# Nanobody design against 7-cyano-7-deazaguanine synthase

The site on this enzyme, from a Candidatus Aminicenantes bacterium, posed a problem of mixed chemistry. Leucine, methionine and aromatic side chains lay close to glutamate, arginine and lysine, so a binder had to cover nonpolar surface while accommodating the charges beside it.

Target sequence: MKSPAAVVLFSGGLDSTTALYWALERFGSAAALTFSYEQTHGVEVEAARRVAAHVGVEWRLLNLPLGGWVKSALVGDGKEIPESLADSRKTSSVPPTYVPFRNGIFLSLAAAWAESRQIFHLVTGFNRIDTPDYPDTTMEFAARMEAAINAGTAVRQMRRRFQIHLPLVKLSKKMIVQLGLYLGADYSRSISCYRGGEVPCRRCASCESRFQAFAQLGLEDPLVTRLKKEGRYELGIGG

Starting nanobody: EVQLVESGGGVVQPGGSLRLSCVASRITIRRNDMAWYRQTPGNQRDWLATIVTNGIIAYADSVKGRFTVSRDNAKNTVYLQMNSLRPEDTALYYCRDEFNDYWGQGTLVTVSS

Backbone model:
């Protein structure tokens, strides 16, 4: 059995599903790597597993205790903040589940796993919408991570070179859907809701962004289509 | 040796139009994302537009509605149609193969009144 040609950072959402199909078309084979940490819902992990199984790719889950650990390290003045509860709420504008430098952590772990498997392509679902607020999703960040990974692994002795791919980094959500449909992506089991449920809450930013992407294309979201057929989608009720 | 060669630059009046071409050799551009960038002296290269393998095109806000990208796979060529040109569009324009990270040498566009 041949080793996969690429490792895809894979959450099972719309963007990472598109990146997975991109990797399959470009490289012929891929493995999907899913990260679970304190705030990751079991529904999201199961959705990622099911999408990977449906696509027919190797799937690996890594469980990481990052939420509480990283929060403690990065609370603003976490070196002796005054005990005021009001100040604590103001200084914690970052949610307790926020994991600073998350994609740097994920890329480092993905590189280690990929090197052990002699895989030298890492594929991300980084996109244009995240870039303004998330410095660990930029082309510049990815280029510097790539340089560090190549310097810190045995690839020079192997006469090989890691590449980090960002096929979606310039694309809007609409364009991501267009690309995915062109690649034959099946979004019917991908989950994007921040609440972590299979049924979209239709209130969070992720649900709205996904809805608008399909609406702008004049299409019904295949997830919604499937849920309607299963009697699990409420028509006409705000939610 | 892989080469991307831009052409079609020149001097044009404000409100005018130019069409740039980027011809690739030793690679086939059909399956690659191709992009246009521009650079003014002392500044970083600015992304303008990317044509994706499926034919959709992402544009930077600064040029959306004025610039159009197209691709002719038979000629292994990407085009940038620039309309309603402004003095601030004066720059050195580059073509890039985003998948393989190849850059052209650039073609100069000057918009002056």
């Amino acid at each position: 059995m041949k080793s996969p040609a690429a490792v895809v950072l894979f959450s099972g959402g719309l963007d990472s599903t598109t990146a997975l199909y991109w990797a399959l078309e470009r490289f012929g084979s891929a493995a999907a790597l899913t990260f679970s940490y304190e705030q990751t819902h079991g529904v999201e992990v199961e959705a990622a597993r099911r999408v990977a199984a449906h696509v027919g790719v190797e799937w690996r889950l890594l469980n990481l205790p990052l939420g509480g650990w990283v929060k403690s390290a990065l609370v603003g003045d976490g070196k002796e903040i005054p005990e005021s509860l009001a100040d604590s709420r103001k200084t914690s504008s970052v949610p307790p589940t926020y994991v600073p430098f998350r994609n740097g952590i994920f890329l480092s772990l993905a590189a280690a796993w990929a090197e052990s498997r002699q895989i030298f392509h890492l594929v991300t679902g980084f996109n244009r919408i995240d870039t303004p607020d998330y410095p660990d999703t930029t082309m510049e960040f990815a280029a510097r991570m790539e340089a560090a990974i190549n310097a810190g692994t045995a690839v020079r002795q192997m006469r090989r070179r890691f590449q980090i791919h960002l096929p979606l980094v310039k694309l809007s959500k609409k364009m991501i859907v267009q690309l995915g449909l062109y690649l034959g992506a099946d979004y019917s089991r991908s989950i994007s809701c921040y609440r972590g449920g299979e049924v979209p809450c239709r209130r969070c930013a992720s649900c709205e962004s996904r809805f608008q992407a399909f609406a702008q294309l004049g299409l019904e979201d295949p997830l919604v289509t499937r849920l309607k057929k299963e009697g699990r989608y409420e028509l006409g009720i705000g939610g | 040796e892989v080469q991307l060669v831009e052409s079609g630059g020149g001097v044009v009046q404000p409100g005018g139009s130019l069409r740039l071409s980027c011809v690739a050799s030793r690679i086939t551009i059909r399956r690659n994302d191709m992009a246009w960038y521009r650079q003014t002296p002392g500044n970083q290269r600015d992304w303008l537009a990317t044509i994706v393998t499926n034919g959709i095109i992402a544009y930077a806000d600064s040029v959306k509605g004025r610039f159009t990208v197209s691709r002719d796979n038979a000629k292994n060529t990407v085009y940038l149609q620039m309309n309603s040109l402004r003095p601030e569009d004066t720059a050195l324009y580059y073509c890039r193969d985003e998948f393989n990270d190849y850059w052209g040498q650039g073609t100069l566009v000057t918009v002056s009144s």

All structures and outcomes here were computed, and no affinity was measured. Numbering is sequential along each chain and follows no antibody scheme.

At the start, the nanobody's CDR1 met the target's Glu25 and Arg26, and CDR3 lay against Trp22, Arg26 and Phe27. CDR2 covered the target helix bearing Met175, Gln178, Leu179 and Tyr182, while the framework reached Arg128 and Lys170. Each candidate was made from the working design, the best so far, and compared with it. Every replacement was in the binder.

## 1. Asn54 to Ala, Ala58 to Ile

In CDR2, Asn54 rested against the target's Leu179 and Tyr182, and Ala58 against Met175. Predicted affinity worsened. The candidate had no reliable placement on the target, so the two replacements could not be judged separately.

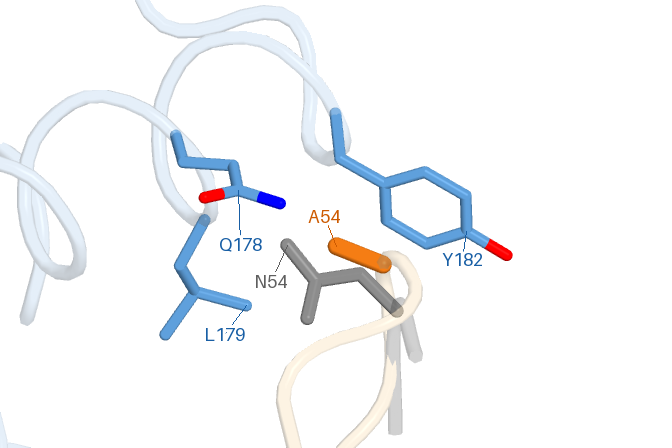
Asn54 to Ala near Gln178, Leu179 and Tyr182, with the old side chain gray, the new one orange and target residues blue. These views use one predicted model apiece and draw its polar contacts as dashes; a bond that most other predictions lack is treated as absent in the text.

## 2. Arg31 to Leu, Phe99 to Ile

Arg31 in CDR1 formed a salt bridge with the target's Glu25 and hydrogen-bonded to Glu25 and Arg26. Phe99 in CDR3 lay against Trp22, Arg26 and Phe27. The predicted effect on binding was strongly unfavorable. No dependable pose emerged, perhaps because a charge pair and an aromatic face were removed together.

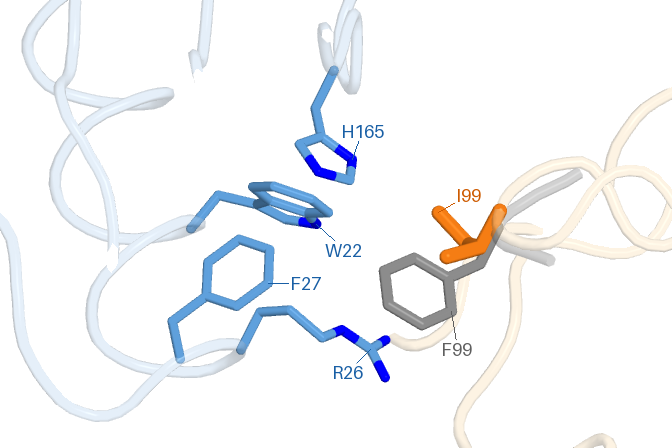
Phe99 to Ile, overlaid on the earlier pose, near the target's Trp22, Arg26, Phe27 and His165.

## 3. Arg31 to Asp, Phe99 to Tyr

This candidate also altered the arginine paired with the target's Glu25 and the ring beside Trp22, Arg26 and Phe27. Modelled engagement faded sharply, leaving the pose uncertain. Aspartate may have repelled Glu25, or the tyrosine hydroxyl may have fitted poorly.

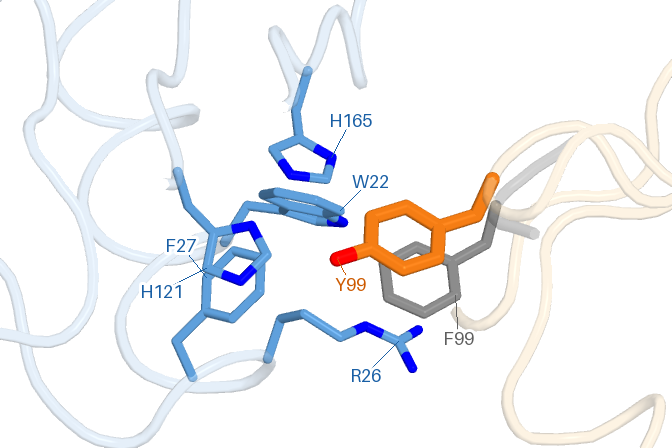
Phe99 to Tyr, overlaid on the earlier pose, near the target's Trp22, Arg26, Phe27, His121 and His165.

## 4. Thr53 to Trp, Phe99 to Gln

Thr53 in CDR2 only grazed the target's Arg26, Leu179 and Tyr182, while Phe99 sat against Trp22, Arg26 and Phe27. The candidate was predicted to bind much more weakly than the working design. It had no convincing pose, and either added bulk at 53 or the lost ring at 99 could have contributed.

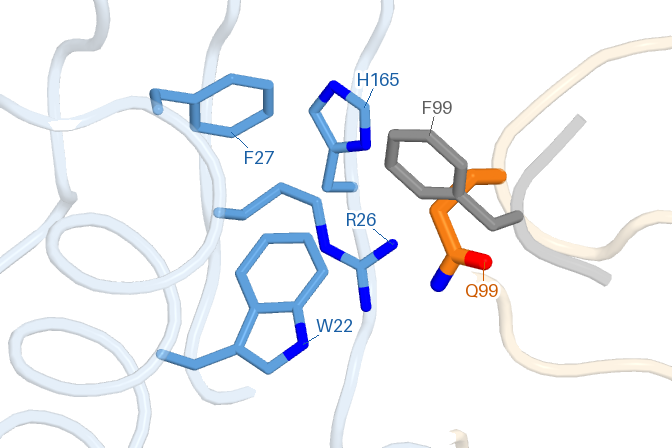
Phe99 to Gln near the target's Trp22, Arg26, Phe27 and His165.

## 5. Thr50 to Ser, Thr53 to Tyr, Ala58 to Arg

In CDR2, Thr50 brushed the target's Lys170, Thr53 brushed Arg26, Leu179 and Tyr182, and Ala58 touched Met175. With these replacements, the predicted complex was far weaker. Its geometry was unresolved, though a long cation at 58 plausibly suited neither Met175 nor the nearby Lys170.

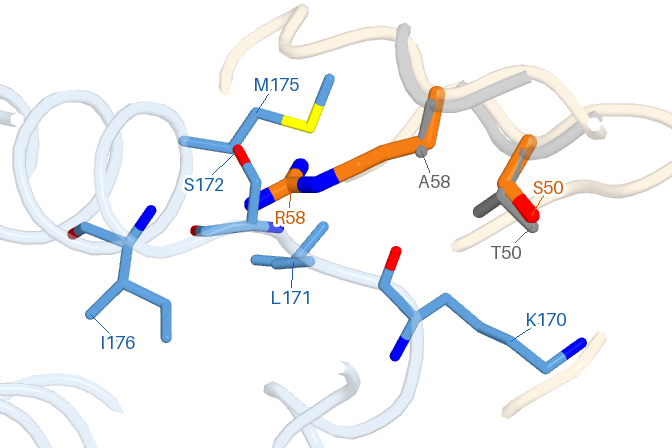
Ala58 to Arg and Thr50 to Ser, overlaid on the earlier pose, near the target's Lys170, Leu171, Ser172, Met175 and Ile176.

## 6. Asn54 to Pro, Tyr59 to Phe

In CDR2, Asn54 contacted the target's Leu179 and Tyr182, and the Tyr59 backbone hydrogen-bonded to Arg128. The complex was predicted to form much more readily, and this candidate became the working design.

Pro54 only skimmed Tyr182, and Phe59 made no lasting contact. However, the binder's Thr53 now rested against Tyr182 and its Ile56 against Leu179, while Asn32 lost a hydrogen bond to the target's Arg26. Proline restricts the backbone and may have shaped the loop to present its neighbors better, although its effect was not isolated.

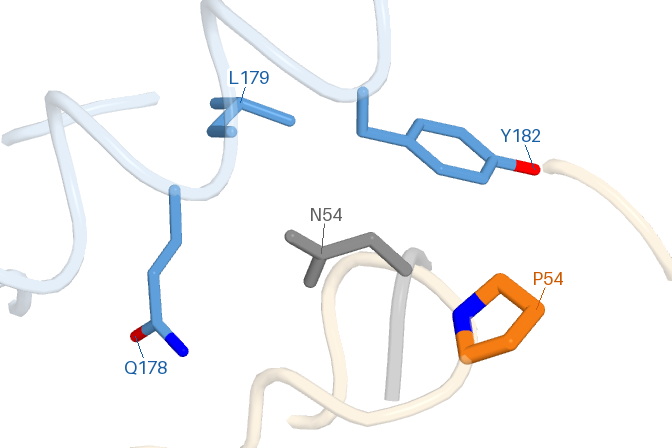
Asn54 to Pro near the target's Gln178, Leu179 and Tyr182.

## 7. Val52 to Phe, Pro54 to Ala

Val52 in CDR2 lay against the target's Leu179 and made a backbone hydrogen bond to Arg26, while Pro54 lightly touched Tyr182. Predicted affinity worsened greatly, and no trustworthy pose remained. Alanine may have relaxed the loop, or the new ring may have lacked room in this arrangement.

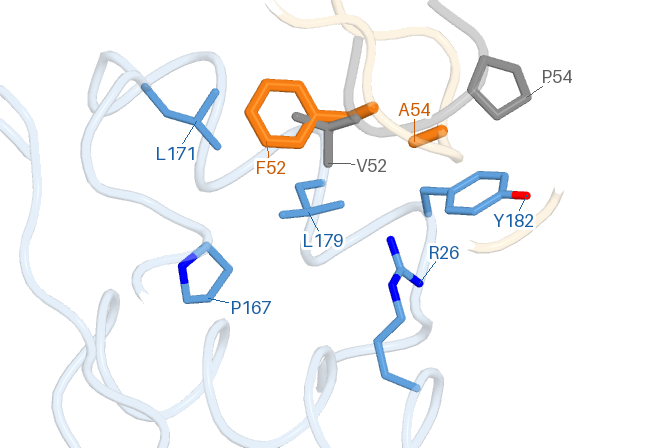
Val52 to Phe and Pro54 to Ala near the target's Arg26, Pro167, Leu171, Leu179 and Tyr182.

## 8. Val52 to Phe, Ala58 to Ile, Phe59 to Tyr

Val52 contacted the target's Leu179 and Arg26, Ala58 touched Met175, and Phe59 had no regular partner. The predicted effect on binding was favorable, and all three replacements entered the working design.

The binder shifted. Phe52 lay against the target's Trp22, Leu171 and Leu179, Ile58 covered Leu171 and Met175, and Tyr59 grazed Met175. Framework Trp47 also reached Leu171 and Met175. The binder's Asp33 exchanged a salt bridge with Arg26 for a hydrogen bond to Trp22, while Thr53 lost its packing against Tyr182 and Phe99 against Trp22.

Fuller burial of the nonpolar patch probably outweighed those losses. Phe52 and Ile58 had each appeared in a losing candidate alongside Ala54, which suggested that their value depended on the rest of the loop.

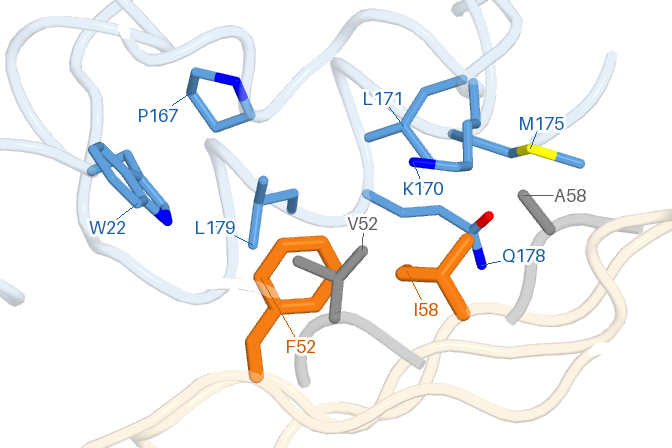
Val52 to Phe and Ala58 to Ile near the target's Trp22, Pro167, Lys170, Leu171, Met175, Gln178 and Leu179.

## 9. Thr53 to Asn, Phe99 to Ser

Thr53 now grazed the target's Glu25. Phe99 lay against Arg26, Phe27 and His165, with a backbone hydrogen bond to Gln163. Modelled engagement faded.

Asn53 hydrogen-bonded to Glu25, and Ser99 to Arg26 while keeping the backbone bond. These polar contacts, which compete with water, apparently did not repay the lost ring packing.

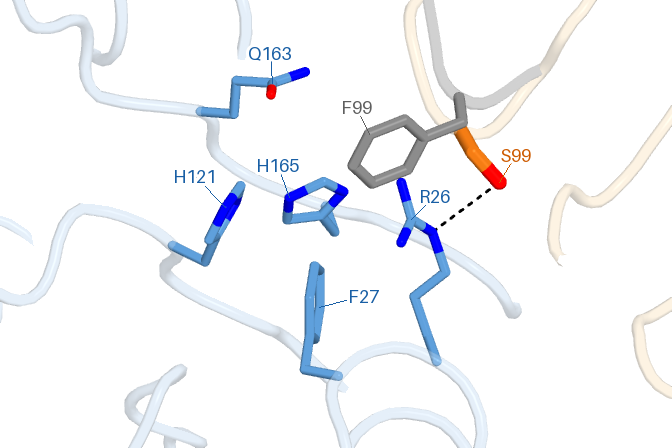
Phe99 to Ser near the target's Arg26, Phe27, His121, Gln163 and His165.

## 10. Phe52 to Ile, Ile58 to Ala, Asp101 to Arg

Phe52 and Ile58 together covered the target's Trp22, Leu171, Met175 and Leu179, while Asp101 in CDR3 had no consistent partner. The candidate was predicted to bind more weakly than the working design.

The pose moved. Ile52 kept Leu171 and Leu179 and made a backbone hydrogen bond to Arg26, while Ala58 touched Lys170. Arg101 formed a salt bridge with the target's Glu146 and contacted Gln163 and Ile164. The binder's Asp33 and Thr53 regained their earlier partners, but Trp47 left Leu171 and Met175, and Lys64 approached the target's like-charged Arg128. Reduced nonpolar coverage probably cost more than the salt bridges returned.

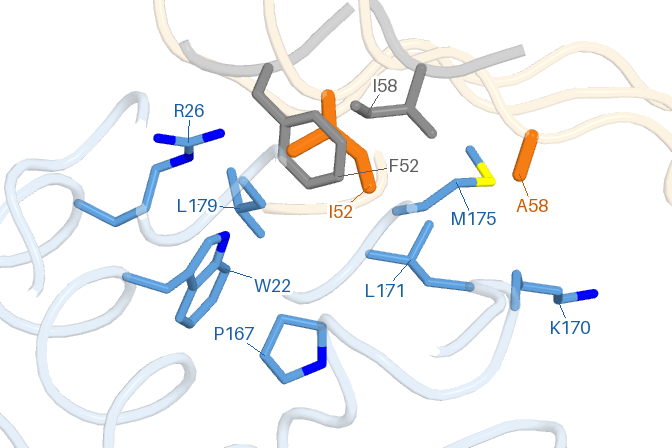
Phe52 to Ile and Ile58 to Ala near the target's Trp22, Arg26, Pro167, Lys170, Leu171, Met175 and Leu179.

## 11. Pro54 to Tyr, Glu98 to Trp

Pro54 now nestled against the target's Glu25 and Tyr182, its backbone hydrogen-bonded to the latter. Glu98 in CDR3 formed a salt bridge with Lys170. With both replaced, the predicted complex was far weaker and had no reliable pose. Losing either the loop constraint or the charge pair might have been responsible.

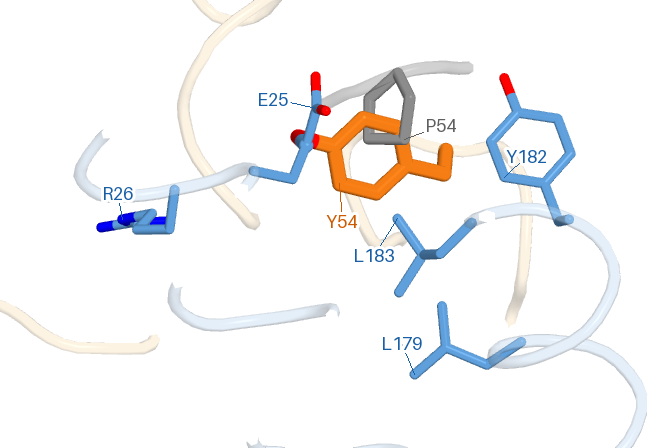
Pro54 to Tyr near the target's Glu25, Arg26, Leu179, Tyr182 and Leu183.

## 12. Asp33 to Ser, Phe99 to Trp

Asp33 in CDR1 hydrogen-bonded to the target's Trp22, and Phe99 contacted Arg26, Phe27, Gln163 and His165. The complex was predicted to form much less readily, with its arrangement uncertain. Serine may have been too short to reach Trp22, or tryptophan may have fitted the phenylalanine site poorly.

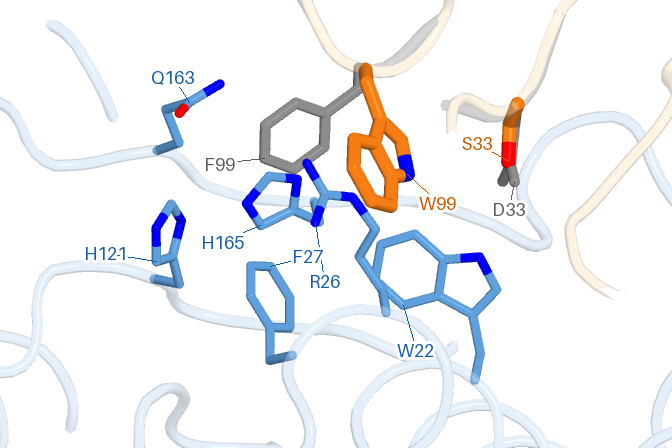
Phe99 to Trp and Asp33 to Ser, overlaid on the earlier pose, near the target's Trp22, Arg26, Phe27, His121, Gln163 and His165.

## 13. Asn32 to Glu, Pro54 to Gly, Glu98 to Ser

Asn32 in CDR1 hydrogen-bonded to the target's Arg26, Pro54 met Glu25 and Tyr182, and Glu98 paired with Lys170. Predicted affinity worsened greatly, and the binder could not be placed dependably. Glycine's flexibility and the lost salt bridge were both plausible causes.

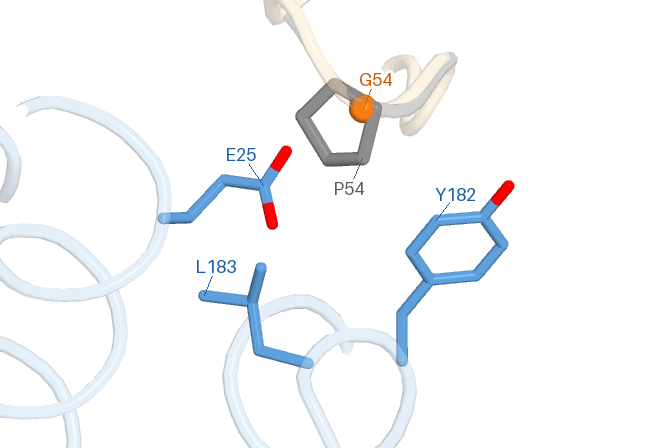
Pro54 to Gly, overlaid on the earlier pose, near the target's Glu25, Tyr182 and Leu183.

## 14. Asp33 to Ser, Thr53 to Pro

Asp33 hydrogen-bonded to the target's Trp22, and Thr53 lightly touched Glu25. The predicted effect on binding was strongly unfavorable, with no convincing pose. Ser33 had now appeared in two losing candidates, although consecutive prolines could also have distorted CDR2.

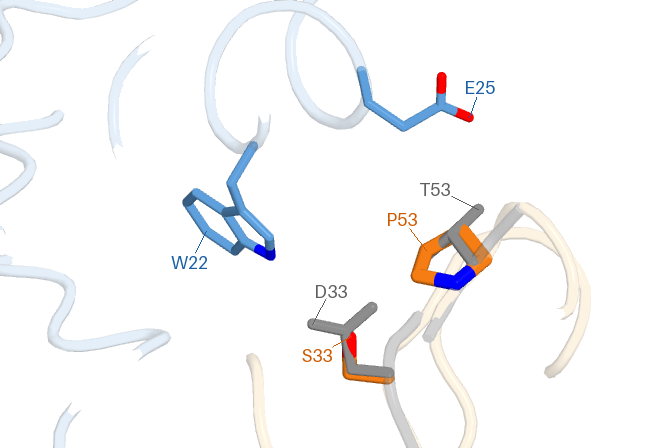
Asp33 to Ser and Thr53 to Pro, overlaid on the earlier pose, near the target's Trp22 and Glu25.

## 15. Arg96 to Lys, Asp101 to Asn

In CDR3, Arg96 sat close to the target's like-charged Lys170, and Asp101 made no persistent contact. Modelled engagement intensified, and the candidate became the working design.

Lys96 grazed the target's Met139, and Asn101 still had no partner. Lysine kept the positive charge but may have held it farther from Lys170. These sparse contacts did not fully explain the gain.

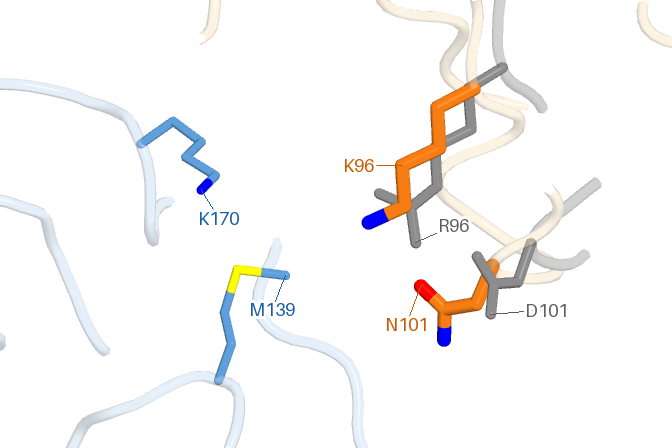
Arg96 to Lys and Asp101 to Asn near the target's Met139 and Lys170.

## 16. Phe52 to Trp, Ile56 to Tyr

In CDR2, Phe52 rested against the target's Leu171 and Leu179, and Ile56 against Gln178, Leu179 and Tyr182. The candidate was predicted to bind much more weakly than the working design.

Trp52 kept both leucines and added Trp22 and Pro167, while Tyr56 kept the same partners. The contacts did not explain the loss, though the larger rings may have strained the fit.

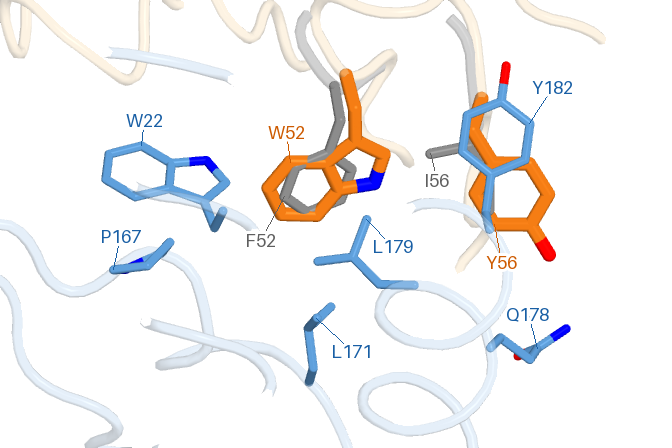
Phe52 to Trp and Ile56 to Tyr near the target's Trp22, Pro167, Leu171, Gln178, Leu179 and Tyr182.

## What the predictions favored

Candidate 15 was the best overall, with a confidently modelled interface and far better predicted binding than the start. It carried Val52 to Phe, Asn54 to Pro, Ala58 to Ile, Arg96 to Lys and Asp101 to Asn.

Final nanobody: EVQLVESGGGVVQPGGSLRLSCVASRITIRRNDMAWYRQTPGNQRDWLATIFTPGIIIYADSVKGRFTVSRDNAKNTVYLQMNSLRPEDTALYYCKDEFNNYWGQGTLVTVSS

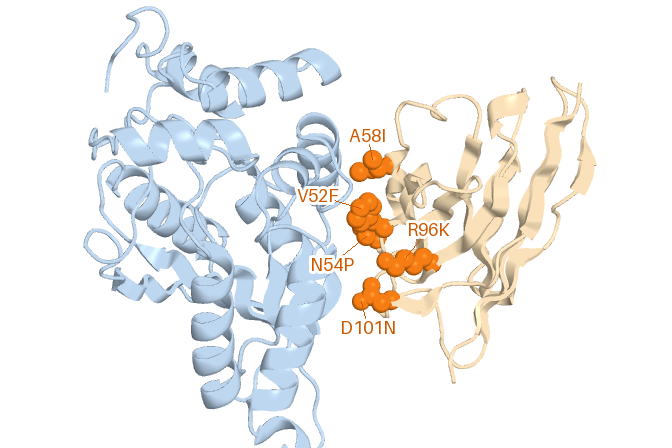
The final complex, with the target pale blue, the binder pale orange and side chains that differ from the start as orange spheres.

Because replacements always came in groups, preferences at single positions remained inferences. The predictions favored nonpolar coverage of the target's Leu171, Met175 and Leu179 by the binder's Trp47, Phe52, Ile56 and Ile58, with Pro54 against the target's Tyr182. They also favored Phe99 against the target's Arg26, Phe27 and His165, since every candidate that replaced it lost ground.

At the polar rim, the binder's Asp33 hydrogen-bonded to the target's Trp22, Arg31 to Arg26, and Asp61 formed a salt bridge with Lys174. Like charges persisted between the binder's Arg31 and Lys64 and the target's Arg26 and Lys174, respectively.

The predictions disfavored candidates that gave up Pro54, Asp33, Glu98 or Arg31, put large rings at 53, or enlarged 52 and 56 together. Overall, they favored well-fitted nonpolar side chains on a constrained CDR2 over polar contacts gained at the expense of that packing.